# Fitting a minibinder to a DUF45 domain-containing protein

How do you grip a surface that is both oily and charged? The site on our target, an archaeal DUF45 domain-containing protein, mixes leucines, a methionine and aromatic rings with arginines and acidic side chains. Covering nonpolar groups is generally favorable, but pulling water away from a charge carries a cost unless a partner takes its place.

The target sequence: MSQSKSGPKDGFQEAEFQRTIVRLIAMERKPEEALDALCSHYRVERPALRIGLPRGEKKALGCYVHRERTIYISSEEYLFDPYVLIHEFYHHLRHVGGKHRGTERHARDFALSFLRNAQGTAASRSDVTC

The starting design, a 73-residue minibinder: NDYSELSDEEILEIFENILQETYEYNKDKGLSKEEVFELFKKYQPKLAKELIKRAKKNKDFYKKQQKIIESLQ

A model of the two together, with the target as the first chain:
């Protein structure tokens, strides 16, 4: 397998993929298609997506129930929030993919990477203006 | 899994990304930067509420928020 085939695609294609996911969720309002694309990209099975919270859960914006392999989003308005949806997808990815480890901090960083990479240079410019 | 765990910088990063995508997605409508921000607030009401809350508490946050709106392109 040639190294040259992977080189020009890695960073650019990942950034374009992440931007596509954000657009699908926030602009096109197609969270099911966004999940399909995420699952294809990370090569994991598709979680279910439901509106509401599981019985006994009252306070979360969303949650992932691993035994059901289901993402619950508390209300329709959070369904189109890329941070919330991608955060919960990370918990699915950790559970079924076996490669990601960690905590809510890792889920936060995963979701932010999608949002930083699409237009992430603005925040970096603010930090770099030395 | 809520916004309260995010720093001001992280909230502004999310805001900037989604606001820019709102602008790009609606580019053919000839909206002003202020109209794009109003559309963003309609589509992302929970994030908008958080932005307003933080801007009321912190003038520097408000100024950074305004710079983001002004920098749309």

Nothing here is measured: every structure and every outcome is a computed prediction. A script picks the mutations, always in the binder, and each mutant is built on the running best and compared with it.

## 1. E21D

How would E21D change the interaction with the target? It is predicted to weaken it.

Glu21, on the binder's first helix, forms salt bridges with target Arg19 and Arg23 and rests against Met27. Aspartate keeps the charge but loses these contacts, meeting target Gln119 instead. Being one carbon shorter probably costs it the necessary reach. The starting design stays.

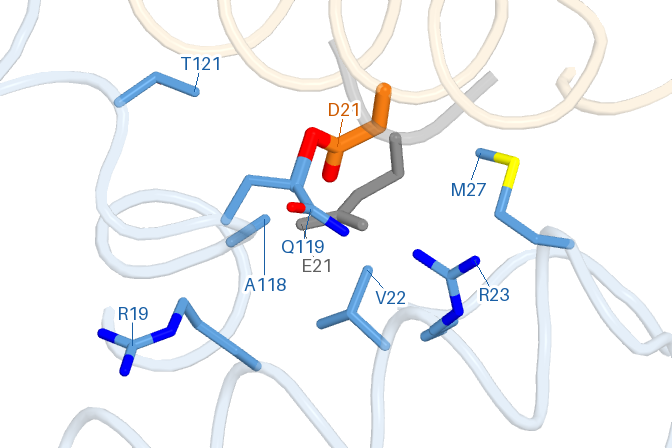
E21D near target Arg19, Arg23, Met27 and Gln119, with the old side chain in gray, the new one in orange and target residues in blue. In every panel, a dashed line is a polar contact in that particular model; the text counts only contacts that most of the models share.

## 2. D2G and Y43K

How does the D2G, Y43K mutant stack up against the running best? Ahead of it in predicted binding, so both mutations carry forward.

In the binder's opening loop, Asp2 lies against target Leu61, which glycine only grazes. On the second helix, Tyr43 brushes target Ala26 and Arg29, and lysine brushes just Arg29. Binder Asn1 also loses its hydrogen bonds to the target. These contacts don't explain the gain, and neither mutation can be credited alone.

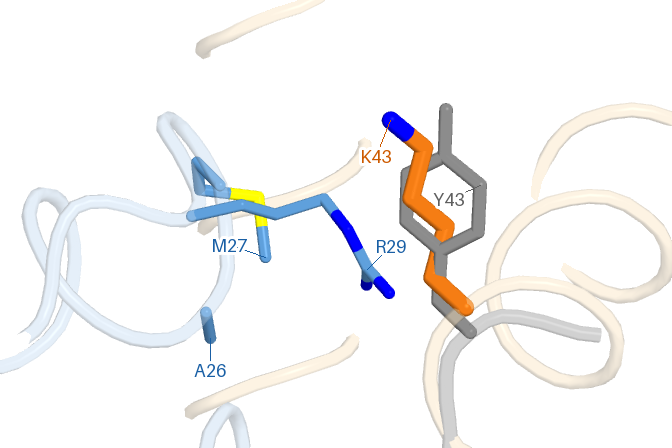
Y43K beside target Ala26, Met27 and Arg29.

## 3. E16A and Q44N

Is the E16A, Q44N mutant a stronger or weaker binder than the running best? Much weaker, the prediction says.

Gln44, in a binder loop, hydrogen-bonds to the backbone of target Phe80, while the shorter asparagine finds no lasting partner. Binder position 16 has little contact either way, so the lost bond is the likelier cause.

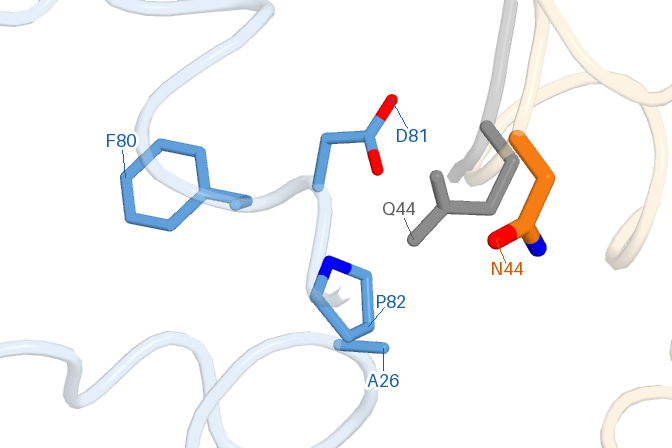
Q44N near target Phe80, Asp81 and Pro82.

## 4. Y25Q, K43Q and K46W

Up, down or flat: where do Y25Q, K43Q and K46W send predicted binding? Far down.

Binder Tyr25 lies against target Met27 and Glu28; glutamine keeps Met27 but trades Glu28 for Arg23. On the third helix, Trp46 gains target Leu61 but gives up lysine's salt bridge to Glu77. Binder Gln43 makes only glancing contact. The blame can't be divided among the three.

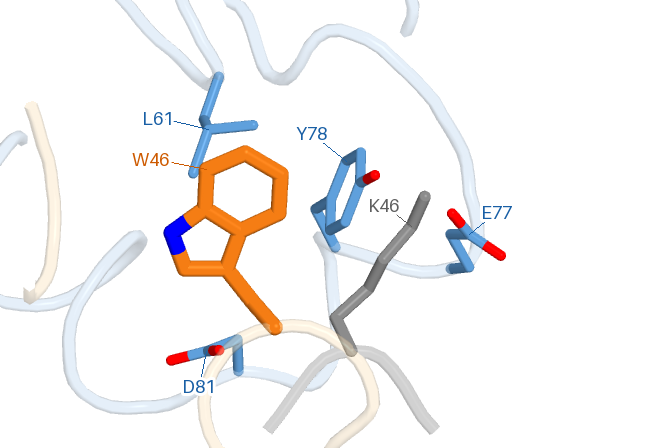
K46W among target Leu61, Glu77 and Tyr78.

## 5. Y3F, L6Y and E13H

What would Y3F, L6Y and E13H do to the interaction? They are expected to weaken it greatly.

This mutant can't be placed reliably on the target, so only the old contacts offer clues. Binder Tyr3 hydrogen-bonds to target Asp81, binder Leu6 nestles among target Tyr83, Arg108 and Leu112, and binder Glu13 pairs with target Arg116. Removing a hydroxyl, adding bulk and dropping a charge could each disturb that arrangement.

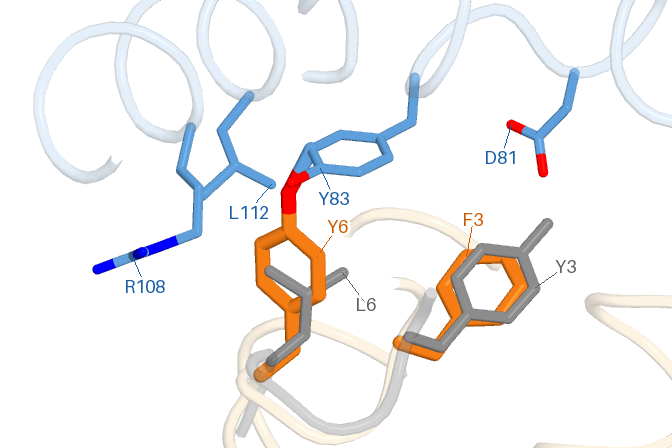
L6Y and Y3F with target Asp81, Tyr83, Arg108 and Leu112.

## 6. E16K and E21L

Where does the E16K, E21L mutant stand against the running best? Behind it in modelled binding.

Binder Leu21 fits against target Val22, Arg23 and Met27 but cannot form glutamate's salt bridges. Position 16 stays out of steady contact, which suggests that nonpolar packing at 21 is a poor substitute for charge pairing.

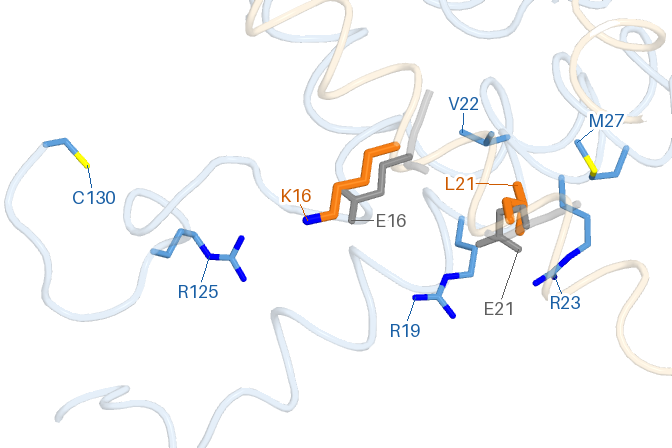
E21L and E16K with target residues including Arg19, Val22, Arg23 and Met27.

## 7. E24Q and Y25S

Do E24Q and Y25S make a stronger or weaker binder? A far weaker one, by prediction.

Binder Gln24 loses glutamate's salt bridge to target Arg19. Binder Ser25 still touches target Met27 but no longer Glu28. Either loss could matter, and serine offers much less packing surface than a ring.

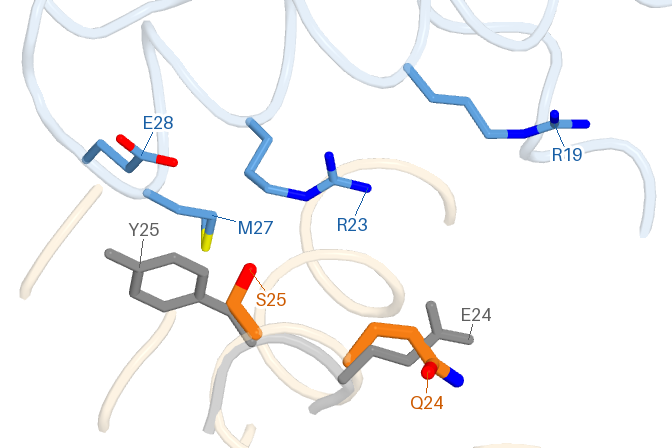
Y25S and E24Q near target Arg19, Met27 and Glu28.

## 8. E10N and I18A

Does computed binding go up, go down or stay flat with E10N and I18A? Sharply down.

On the first helix, Glu10 touches target Leu112 and pairs with Arg116, while Ile18 presses on target Pro82 and Leu115. Neither replacement holds a steady contact, and the binder shifts position. One or both of the original residues probably help seat this helix.

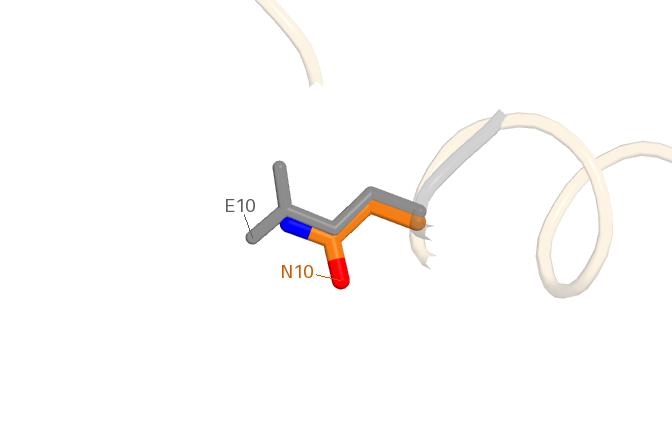
E10N, with the old binder laid onto the new pose and no target residue close enough to draw.

## 9. Q44L

How would Q44L alter the interaction? It would weaken it, according to the prediction.

Leucine's side chain cannot hydrogen-bond to the backbone of target Phe80, and it only skims Ala26, Phe80 and Pro82. With no other mutation involved, this is cleaner evidence that glutamine's amide matters.

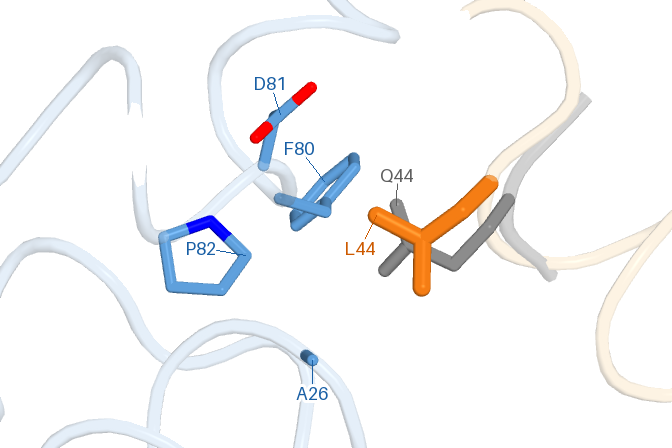
Q44L beside target Ala26, Phe80 and Pro82.

## 10. T22D and K43R

How does the T22D, K43R mutant compare with the running best? Its predicted binding falls far behind.

Binder Asp22 touches target Met27 as threonine does, but sets a charge against a nonpolar side chain. Binder Arg43 gains a hydrogen bond to that methionine's backbone, yet crowds the likewise positive target Arg29. Either mismatch could outweigh the new bond.

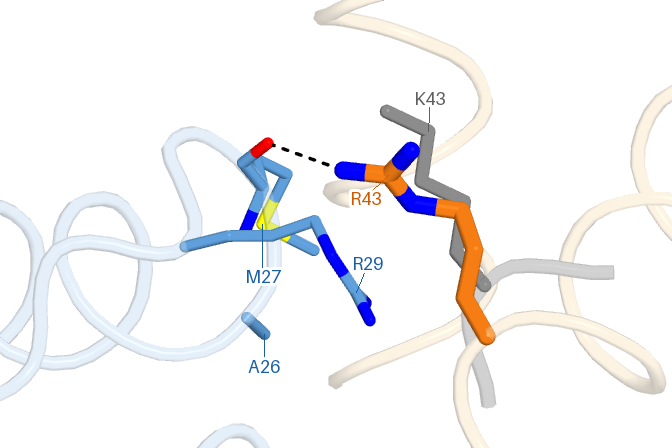
K43R near target Ala26, Met27 and Arg29.

## 11. E5D, I14A and E24L

Is the E5D, I14A, E24L mutant stronger or weaker than the running best? It is predicted to be stronger, and all three mutations carry forward.

In the opening loop, Asp5 loses glutamate's hydrogen bond to target Tyr83. On the first helix, Ala14 keeps target Leu115 but not Leu112, and Leu24 gives up the salt bridge to target Arg19. Elsewhere, binder Lys46 trades its salt bridge with target Glu77 for contact with Leu61. The mutated positions only shed contacts, so the gain has no clear explanation.

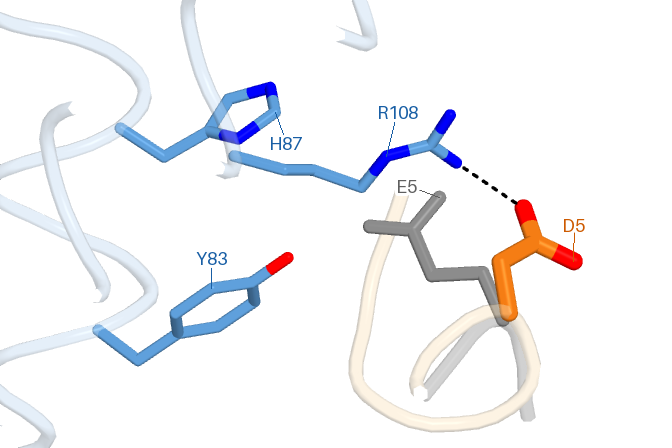
E5D near target Tyr83, His87 and Arg108.

## 12. E21D

Up, down or flat: what does E21D do to binding on this new background? Far down, as computed.

Binder Asp21 now manages a salt bridge to target Arg23 and keeps Met27, but loses Arg19. Every replacement at this position has lost Arg19, suggesting that glutamate's length matters along with its charge.

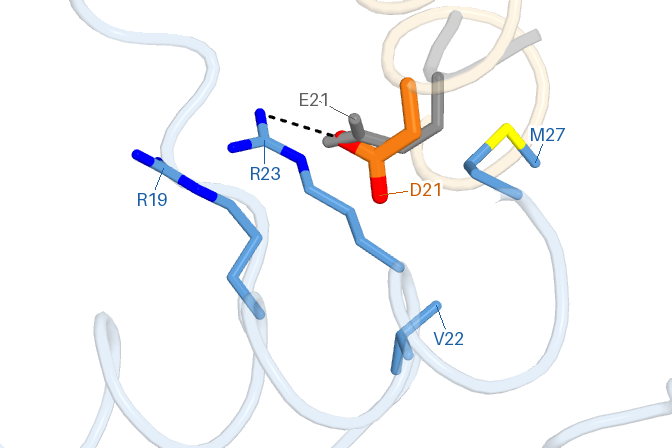
E21D among target Arg19, Arg23 and Met27.

## 13. D5E

How would reverting with D5E change the interaction? It likely wouldn't, going by the prediction.

Either acid at binder position 5 only grazes target Arg108. Asp5 stays, although E5D now looks an unlikely source of the gain in mutant 11.

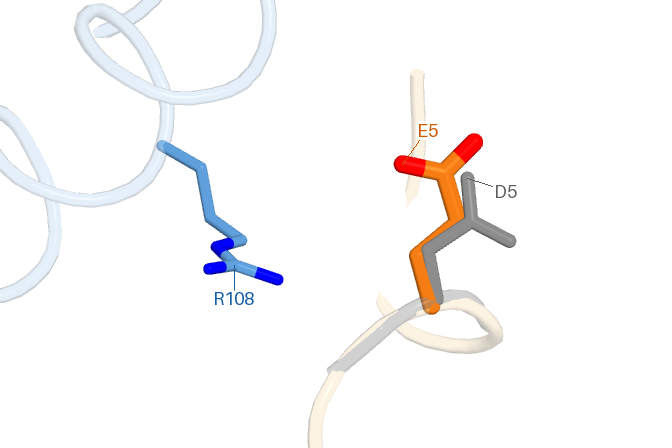
D5E beside target Arg108.

## 14. E13K, L24F and Q44F

How does the E13K, L24F, Q44F mutant stack up? Far behind the running best in predicted binding.

Binder Phe44 spreads over target Val22, Ala26, Met27 and Pro82 but forfeits the Phe80 hydrogen bond. Binder Lys13 bonds to target Gln119, while reversing a charge near Arg116, and binder Phe24 meets target Arg125. The added contacts apparently fail to repay the lost bond or the charge reversal.

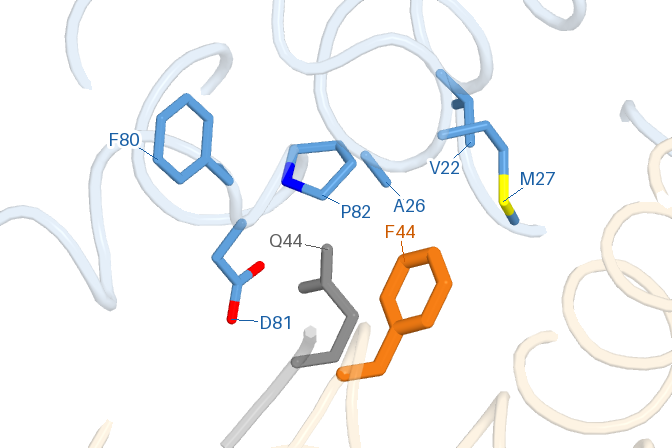
Q44F among target Val22, Ala26, Met27, Phe80 and Pro82.

## 15. K46F

Is the K46F mutant a stronger or weaker binder? Neither: it is modelled as about on par, so Lys46 stays.

Phenylalanine keeps lysine's contacts with target Leu61 and Tyr78 and adds Val84. The patch seems to tolerate a ring without rewarding it.

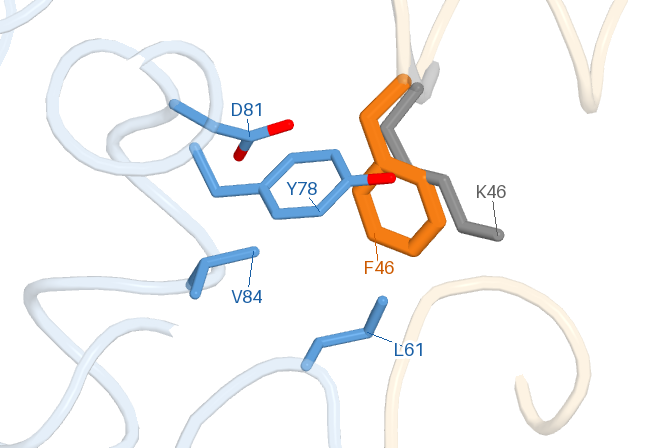
K46F near target Leu61, Tyr78 and Val84.

## 16. K46L

Does K46L move predicted binding up or down, or leave it flat? Up, and the mutation carries forward.

Leucine touches the same target residues as lysine, Leu61 and Tyr78. With the Glu77 salt bridge already gone, an uncharged side chain may be cheaper to bury. Since phenylalanine brings no gain, shape probably counts too.

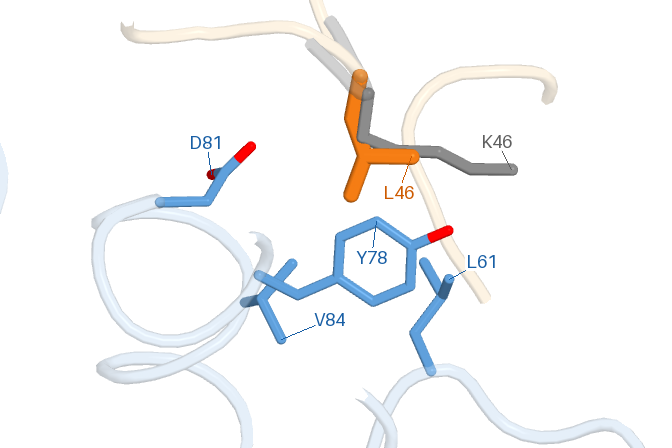
K46L near target Leu61, Tyr78 and Val84.

## 17. I18L

How would I18L affect the interaction? It is predicted to leave it about the same.

Both isomers lie against target Leu115, so the branching pattern seems unimportant here. Binder Glu21 loses its salt bridge to target Arg23 at no evident cost. Ile18 stays.

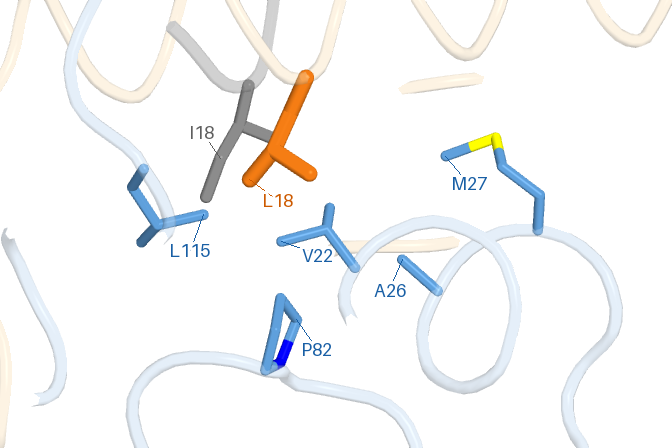
I18L with target Met27, Pro82 and Leu115.

## What this target wants

The overall best is mutant 16, which carries D2G, E5D, I14A, E24L, Y43K and K46L. It is predicted to bind far better than the starting design, with a confidently modelled interface.

Its sequence: NGYSDLSDEEILEAFENILQETYLYNKDKGLSKEEVFELFKKKQPLLAKELIKRAKKNKDFYKKQQKIIESLQ

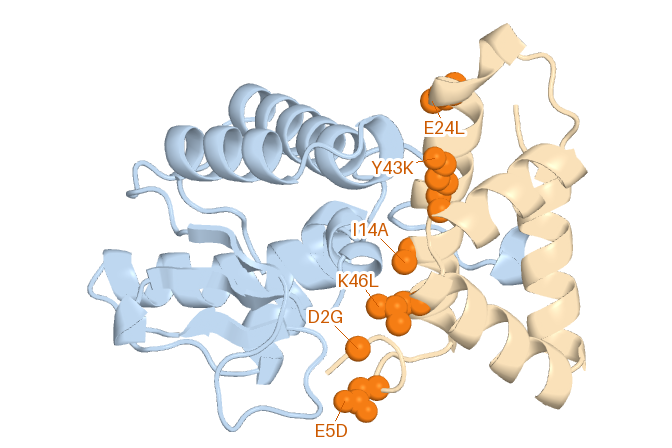
The final complex, with the target in pale blue, the binder in pale orange and side chains that differ from the start as orange spheres.

The predictions most clearly favor two polar binder residues: glutamate at 21, long enough to reach target Arg19 as well as Arg23, and glutamine at 44, bonded to the backbone of target Phe80. At 46, they prefer leucine against target Leu61 and Tyr78.

More tentatively, because these positions suffer only in combined mutants, they favor a branched nonpolar residue at 18 against target Leu115, and binder Thr22 and Tyr25 over target Met27. The same goes for binder Tyr3 at target Asp81, and binder Leu6, Glu10 and Glu13 along the target helix bearing Arg108, Leu112 and Arg116.

They argue against shortening residues 21 or 44 or making them nonpolar and, less certainly, against placing an acid on target Met27 or an arginine beside target Arg29. Extra contacts alone are a poor guide: the predictions favor side chains whose length and chemistry match their partners.